User: The target is a response regulator from Aureimonas.

Target sequence: MQTCLVIDEFAVVRKVASRILTLSGYNALVADTLEQAIGMIAEAGTVDIVVVSATLPDASVDDAVRRVRQEPGASRAIVLASLVEANLGLMTRAKRAGALGFIYRPFDRESLTGWLRAYAPAEEAKTRELA

Starting binder sequence: NKKKKKKKKEKKIMTERFIKIFVDNYKLFMEESSEEDSSGSGSEDKKEFAEYMFYEFKSFLKAINGGEADEEEVIELFKRTLKEIKKQ

Co-folded model of the target and the binder:
């Protein structure tokens, strides 16, 4: 079972994402700040996917992506940035910092799980084989 | 004219998709919150969703129009979305 951490400044996004992820077979973690997220990664020991808002009020997207990738528990994680609409500046900074790709807000079950499966398909197959 | 018409059609499609997803998000958000039905939290949850929706609509309109969001356009999009939520 893959662990997915969603870092977003809006409680609505965190609640919707947590619900969608849980229904889709992920271990869902949510954080409202970068600082909280870093503490959660350290406590969890390992996370597989991090979705970080490109518009956190306390961190630029590039700082947020770099900081997450520096955590030992997320050093091998797939990091995705979330944003409302295509923004070349934000997307370029996120990619330079090491984000693998992007997820667009608002998302629903189909779009969120579609992007996660596209970016991290192998972990779901391994989990099912253990059953 | 064709370029202008195509751009206007693309904005309409993007806006309709945007509204549909918010309607779906509202259902998920309110189901999560209201299954226990804490009397006070229901009112706060609706307010919280409205604040999120207003912020996202402003960001969306800035992106598709290429400038600052028109407050009247944000409000109209908000009202339109609430009408779609109530249809459900």
């Amino acid at each position: 079972m893959q662990t997915c951490l969603v870092i977003d400044e809006f409680a609505v996004v965190r609640k919707v994402a947590s619900r969608i992820l849980t229904l889709s077979g992920y271990n869902a973690l949510v954080a409202d700040t970068l600082e909280q997220a870093i503490g959660m990664i350290a406590e969890a020991g390992t996370v597989d996917i991090v979705v970080v808002s490109a518009t956190l009020p306390d961190a630029s997207v590039d700082d947020a992506v770099r900081r997450v990738r520096q955590e030992p528990g997320a050093s091998r994680a797939i990091v995705l940035a979330s944003l409302v609409e295509a923004n070349l500046g934000l997307m370029t900074r996120a990619k330079r910092a090491g984000a693998l790709g992007f997820i667009y807000r608002p998302f629903d079950r189909e779009s969120l799980t579609g992007w996660l499966r596209a970016y991290a398909p192998a972990e779901e197959a391994k989990t099912r084989e253990l059953a | 004219n064709k370029k202008k018409k195509k751009k206007k059609k693309e904005k309409k499609i993007m806006t309709e998709r945007f509204i549909k997803i918010f309607v779906d998000n509202y259902k998920l958000f309110m189901e999560e919150s209201s299954e226990e039905d804490s009397s006070g939290s229901g009112s706060e949850d609706k307010k919280e969703f409205a604040e999120y929706m207003f912020y996202e609509f402003k960001s969306f309109l800035k992106a598709i129009n290429g400038g600052e969001a028109d407050e009247e356009e944000v409000i109209e999009l908000f009202k339109r979305t609430l009408k779609e939520i109530k249809k459900q």

Reply: All structures here are computed, so every effect on binding is a prediction rather than a measurement.

User: What does E32Y do to the binder?

Reply: It is expected to make little difference, so the parent sequence stays. In the binder's first helix, Glu32 only grazes the target's Arg19, while tyrosine rests against the target's Lys15 with no evident gain.

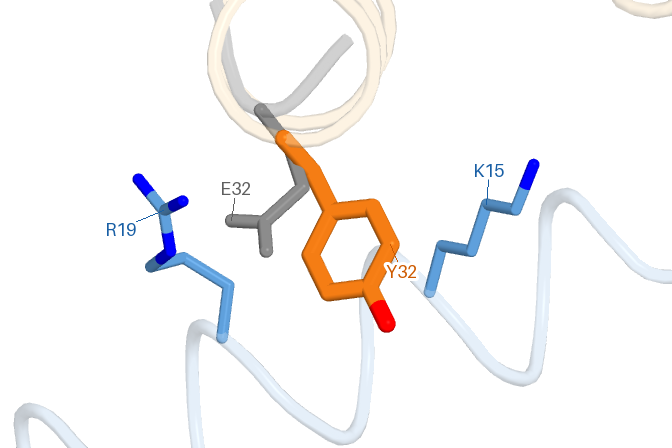
E32Y near the target's Lys15 and Arg19, with the old side chain gray, the new one orange and target residues blue. Throughout, dashed lines are the polar contacts of just the one model drawn; the description keeps to bonds found in a majority of the models.

User: What about E32Q?

Reply: This swap is expected to help, and it enters the parent sequence. Gln32 lies against the target's Lys15 and hydrogen-bonds to its Arg19, which also gains a salt bridge with the binder's Glu31. The neutral amide may leave Arg19 freer to pair with that neighbor.

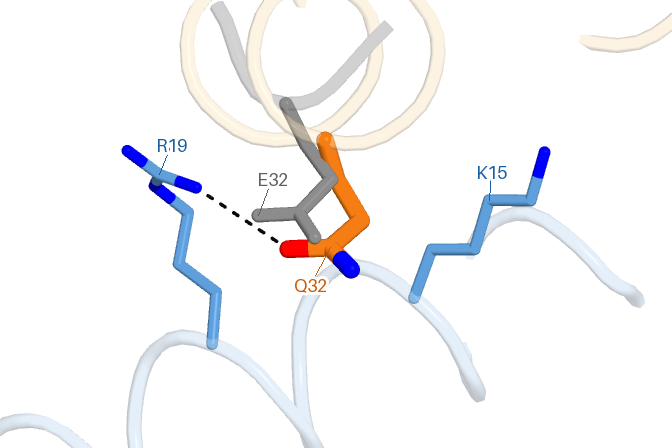
E32Q with the target's Lys15 and Arg19.

User: And K5E, L28Y and A63K together?

Reply: They are expected to help, and all are kept. In the first helix, Leu28 touches the target's Val16, Arg19 and Ile20; the larger Tyr28 also reaches Leu23 and Arg109. That wider coverage is a plausible cause, though it isn't isolated.

Binder position 5 has no lasting contact either way, and Lys63 meets the target's Glu85 more loosely than alanine does. The binder's Asp45 gains a salt bridge to the target's Lys15, while its Ser59 eases off the target's Val84.

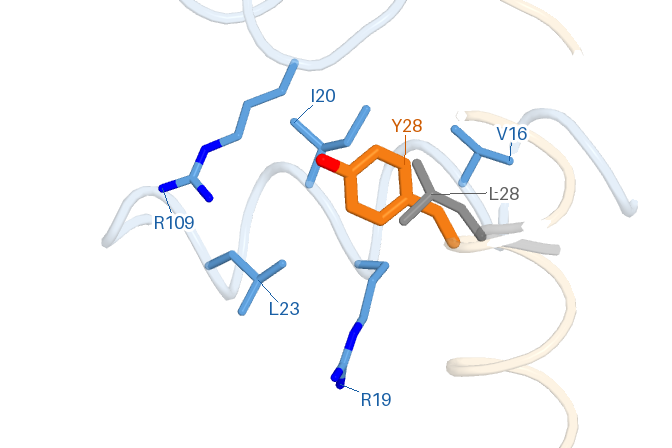
L28Y with the target's Val16, Arg19, Ile20, Leu23 and Arg109.

User: How do I21V, K47A and S59V fare?

Reply: The variant is expected to hurt and is dropped. The shorter Val21 keeps isoleucine's contact with the target's Pro106 and adds Asp108. Val59 settles against the target's Val84, and binder position 47 stays off the interface. The binder's Asp24 moves away from the like-charged Asp108, but its Asp45 loses the salt bridge to Lys15, which may be part of the cost.

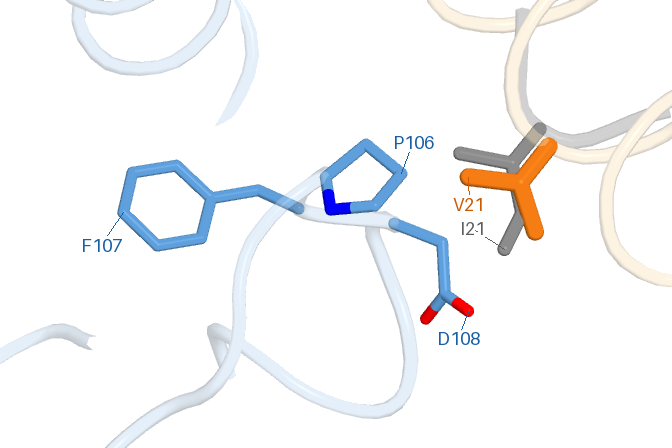
I21V with the target's Pro106, Phe107 and Asp108.

User: What if S59V comes with E35I and K87A?

Reply: That combination is expected to help and becomes the parent sequence. In the second helix, Val59 gives the target's Val84 a nonpolar partner where serine hardly reaches. Ile35 trades glutamate's salt bridge with the target's Arg19 for packing against it, while the binder's Gln32 stops leaning on that arginine. Binder position 87 makes no stable contact. Since S59V also appears in a losing variant, its own contribution is uncertain.

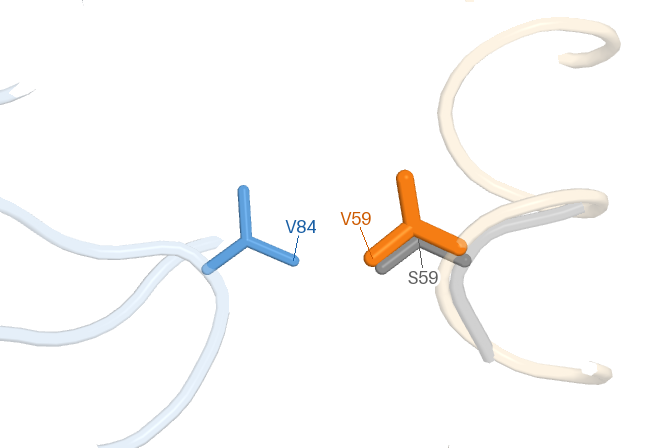
S59V with the target's Val84.

User: What happens with I21M, E31Q and S33H?

Reply: They are expected to hurt badly, so none is kept. Met21 extends from the target's Pro106 to Phe107. Gln31 still touches and hydrogen-bonds to the target's Arg19 but cannot form glutamate's salt bridge, and His33 loses serine's hydrogen bond to the target's Lys15. Weaker pairing with these positive residues may explain the drop.

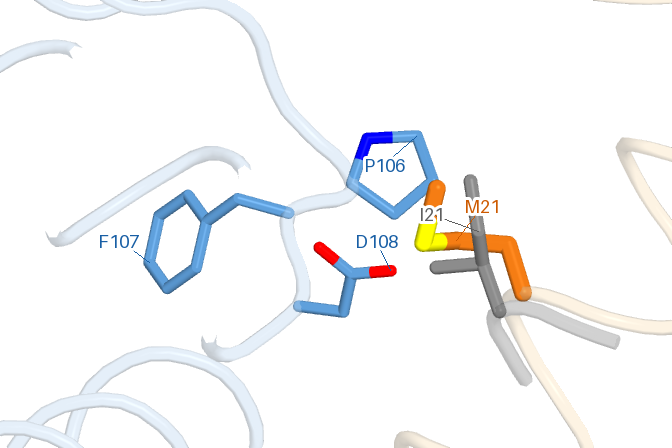
I21M with the target's Pro106, Phe107 and Asp108.

User: And F22E, N25A and K63E?

Reply: This set is expected to hurt, leaving the parent sequence in place. Ala25 still touches the target's Val16 but lacks asparagine's hydrogen bond to the Phe107 backbone. Glu22 puts charge against the target's Pro106 in place of an aromatic ring, and Glu63 presses on its like-charged Glu85. The binder's Glu56 also loses its salt bridge to the target's Arg105. Added packing by binder residues Ile21, Glu31 and Gln32 apparently cannot compensate.

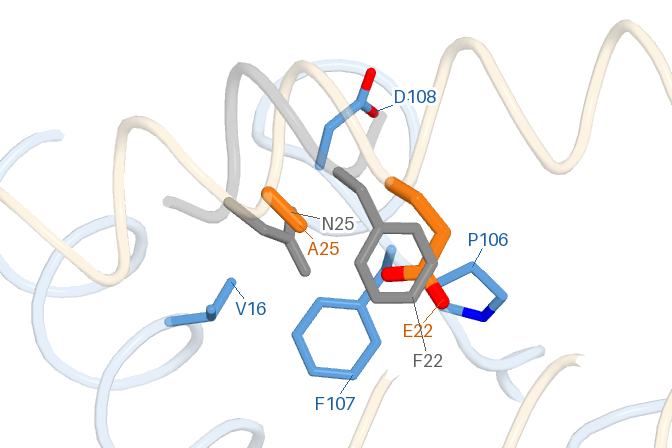
N25A and F22E with the target's Val16, Pro106, Phe107 and Asp108.

User: Does S38D matter?

Reply: No real change is expected, and it is not adopted. Neither serine nor aspartate in this binder loop keeps contact with the target.

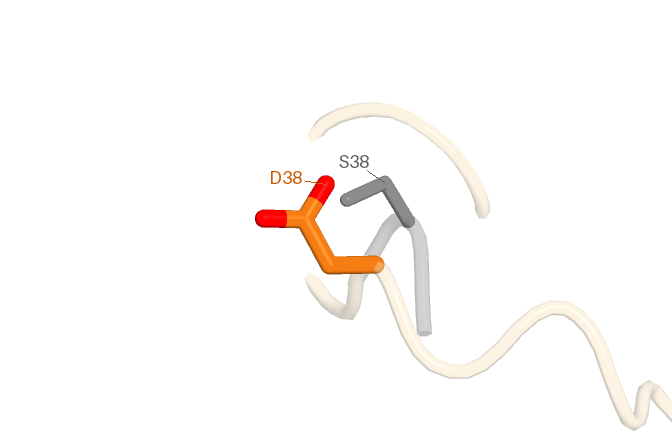
S38D, with no target residue near enough to draw.

User: How about I21D, E31R and K63L?

Reply: These are expected to hurt severely and are discarded. No reliable binding arrangement emerges, so the new contacts are unknown. Asp21 would bring charge to where isoleucine covers the target's Pro106, and Arg31 could repel the target's Arg19, glutamate's former partner. Leu63 replaces a lysine that only skims the target's Glu85.

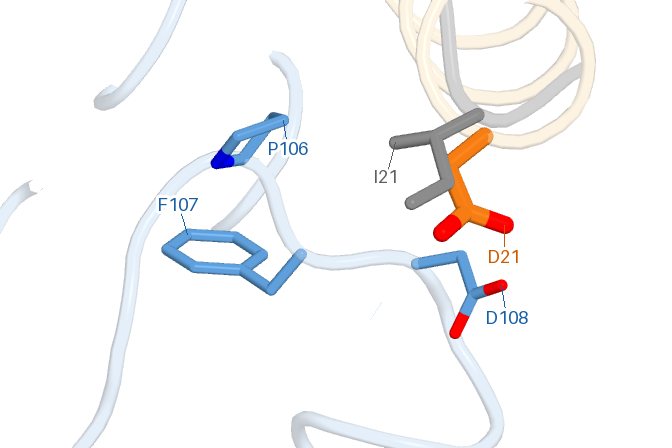
I21D laid onto the parent sequence's pose, with the target's Pro106, Phe107 and Asp108.

User: What do Q32L and F49Q do?

Reply: The pair is expected to hurt greatly and is rejected. The model cannot place this binder with confidence. In the parent sequence, Gln32 lies against the target's Lys15 and Ser18, and Phe49 covers its Val12. Leucine at the polar site and glutamine at the nonpolar one could each be a mismatch.

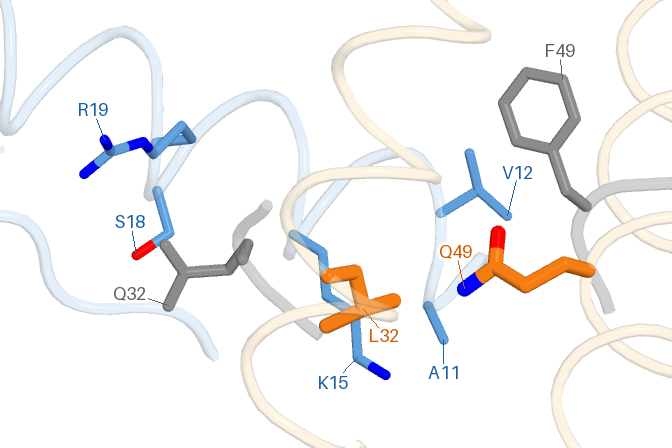
Q32L and F49Q laid onto the parent sequence's pose, with the target's Ala11, Val12, Lys15, Ser18 and Arg19.

User: And F18E, Q32F and Y55M?

Reply: They are expected to hurt sharply, and the parent sequence stands. Again there is no trustworthy placement. The swaps remove Phe18's ring from the target's Pro106 and Tyr55's ring from its Phe10, and replace the amide beside its Lys15 and Ser18 with a bulky ring. This variant cannot separate their effects.

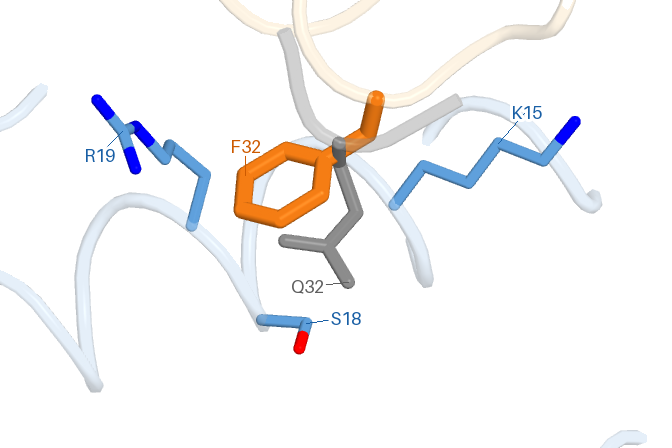
Q32F with the target's Lys15, Ser18 and Arg19.

User: What about Q32E with Y52E?

Reply: Together they are expected to hurt a great deal, so both are dropped. In the second helix, Tyr52 spans the target's Phe10, Val12 and Val13, whereas glutamate touches only Val12, probably a poor fit for this greasy patch. Glu32 stays against the target's Lys15 and hydrogen-bonds to its Ser18. The binder's Ile35, Tyr55 and Glu56 lose hold of Arg19, Phe10 and Arg105, respectively.

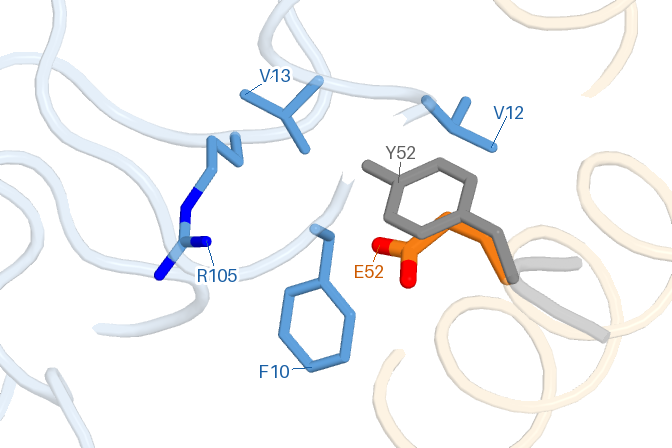
Y52E with the target's Phe10, Val12, Val13 and Arg105.

User: What does A50R do?

Reply: It is expected to be neutral and is left out. Although in the second helix, this binder position makes no lasting target contact with either side chain.

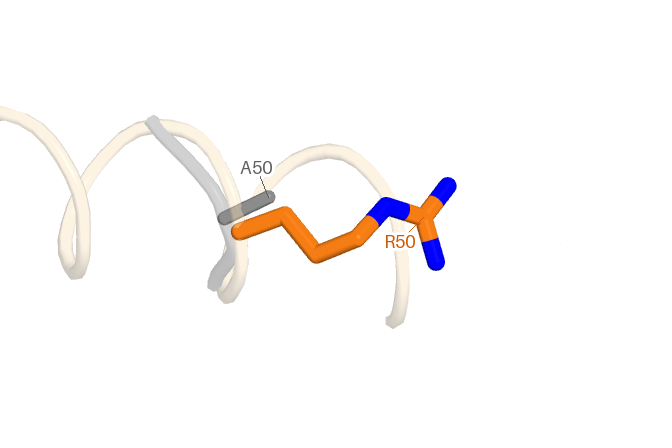
A50R, with no target residue within drawing range.

User: And F18E alone?

Reply: Even alone it is expected to hurt badly, and it is rejected. No dependable complex is predicted. Phe18's nonpolar cover for the target's Pro106 seems important, and a charged glutamate is a poor substitute. This swap could be enough to explain the earlier loss with Q32F and Y55M.

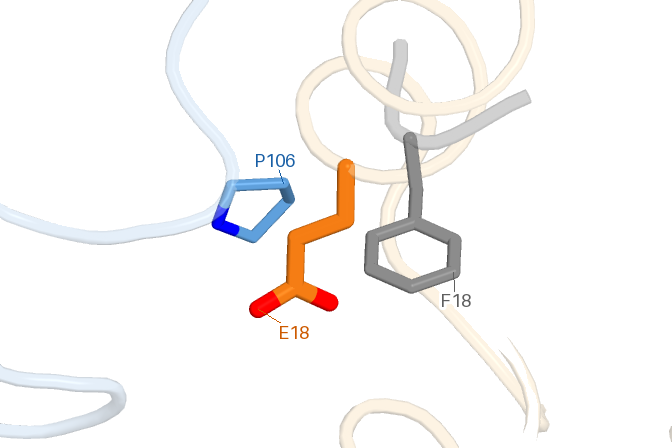
F18E with the target's Pro106.

User: How do Q32S and Y52F fare?

Reply: The variant is expected to hurt heavily and is set aside. Phe52 keeps tyrosine's contacts with the target's Phe10, Val12 and Val13. The short Ser32 leaves the target's Ser18 and scarcely reaches Lys15. The binder's Ile35 loses the target's Arg19, while its Ile21 gains Phe107. Lost reach at position 32 may matter, but so may the missing tyrosine hydroxyl.

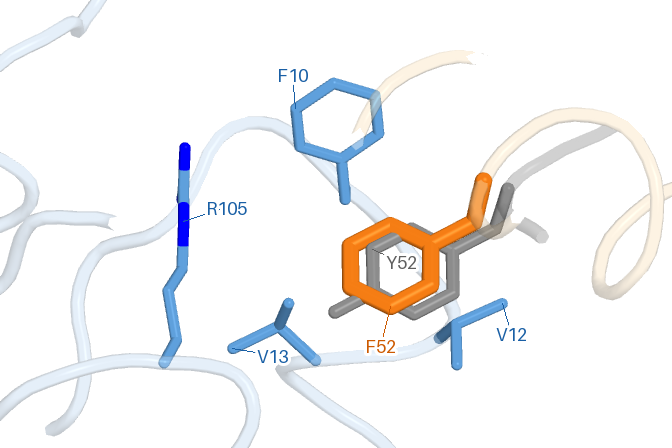
Y52F with the target's Phe10, Val12, Val13 and Arg105.

User: What about F18M and D24E?

Reply: They are expected to help, and both join the parent sequence. Met18 keeps nonpolar contact with the target's Pro106, suggesting that a ring is unnecessary there. Like aspartate, Glu24 sits near the target's negative Asp108, but the longer side chain packs against it and hydrogen-bonds to the Arg109 backbone. That reach may supply the gain, though neither swap is tested alone.

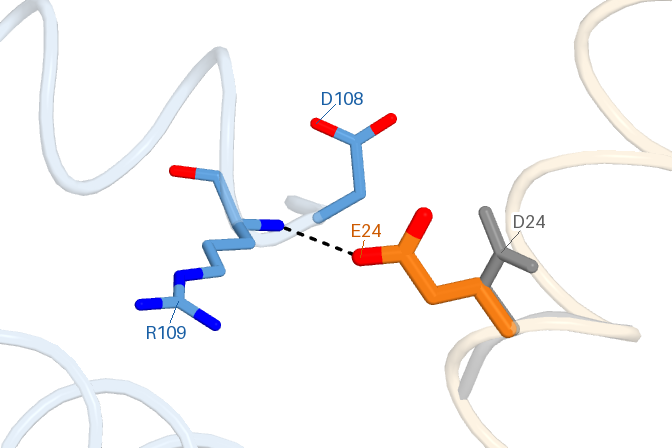
D24E with the target's Asp108 and Arg109.

User: And I21V, Y26F and F60L?

Reply: This group is expected to hurt and is not kept. Val21 holds on to the target's Pro106 and adds Phe107, binder position 26 remains off the interface, and Leu60 newly brushes the target's Val84 and Glu85. These contacts don't explain the loss.

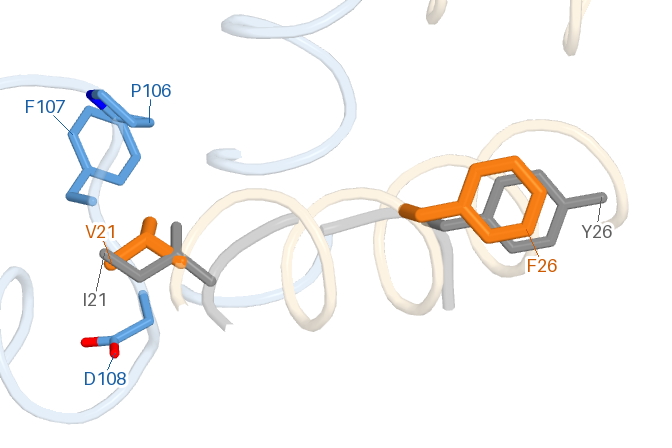
I21V and Y26F with the target's Pro106, Phe107 and Asp108.

User: What do E24Q and Y28E do?

Reply: They are expected to hurt substantially, so the parent sequence is unchanged. Gln24 removes a like charge but loses the hydrogen bond to the target's Arg109 backbone and hardly meets Asp108. Glu28 keeps the target's Val16 and forms a salt bridge with Arg19, yet gives up Ile20, Leu23 and Arg109. The binder's Gln32, Ile35 and Glu36 also lose Ser18, Arg19 and Lys15, respectively. The new charge pair apparently cannot offset all this.

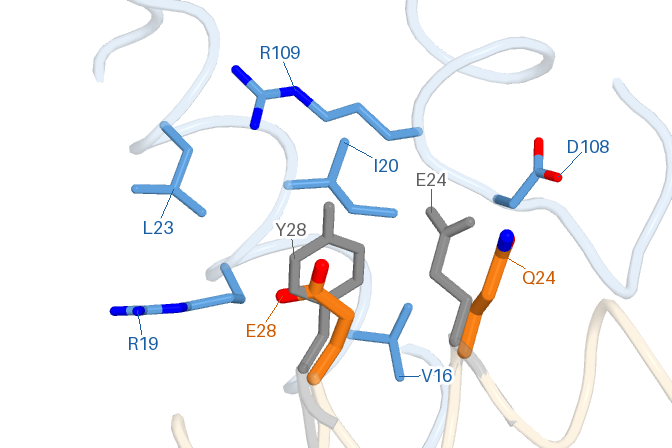
Y28E and E24Q with the target's Val16, Arg19, Ile20, Leu23, Asp108 and Arg109.

User: Which design is best overall?

Reply: The one carrying K5E, F18M, D24E, L28Y, E32Q, E35I, S59V, A63K and K87A. It has a confidently modeled interface and is predicted to bind far better than the start.

Final sequence: NKKKEKKKKEKKIMTERMIKIFVENYKYFMEQSSIEDSSGSGSEDKKEFAEYMFYEFKVFLKKINGGEADEEEVIELFKRTLKEIKAQ

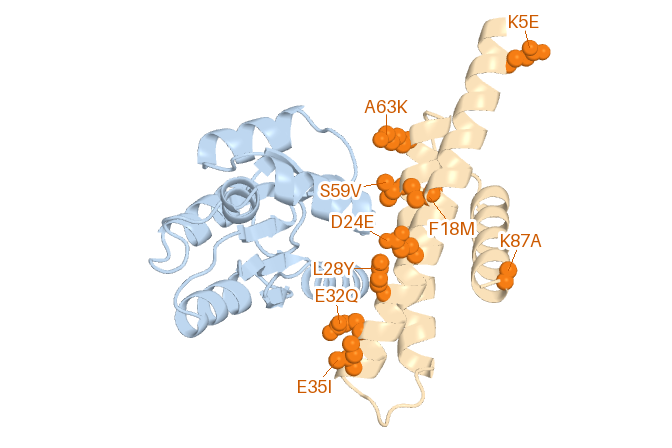
The final complex, with the target pale blue, the binder pale orange and side chains that differ from the start as orange spheres.

User: What does this target want from a binder?

Reply: The predictions favor nonpolar cover for the target's Pro106 from binder residues Met18, Ile21 and Phe22, and aromatic rings at 49, 52 and 55 over its Phe10, Val12 and Val13. Tyr28 spreads across the target's helix from Val16 to Leu23, with Phe29 on Val12 and Lys15, while Val59 meets Val84.

They also favor polar partners around that packing. The binder's Glu24 and Asn25 bond to the target's backbone at Arg109 and Phe107, and its Glu31, Gln32, Ser33, Glu36 and Asp45 engage Lys15 or Arg19.

They disfavor glutamate at binder position 18 most clearly. Variants that put acids at 21, 22, 28 or 52, replace Ile21 at all, or remove the charge pair at 31 also fare worse, though those swaps always come with others.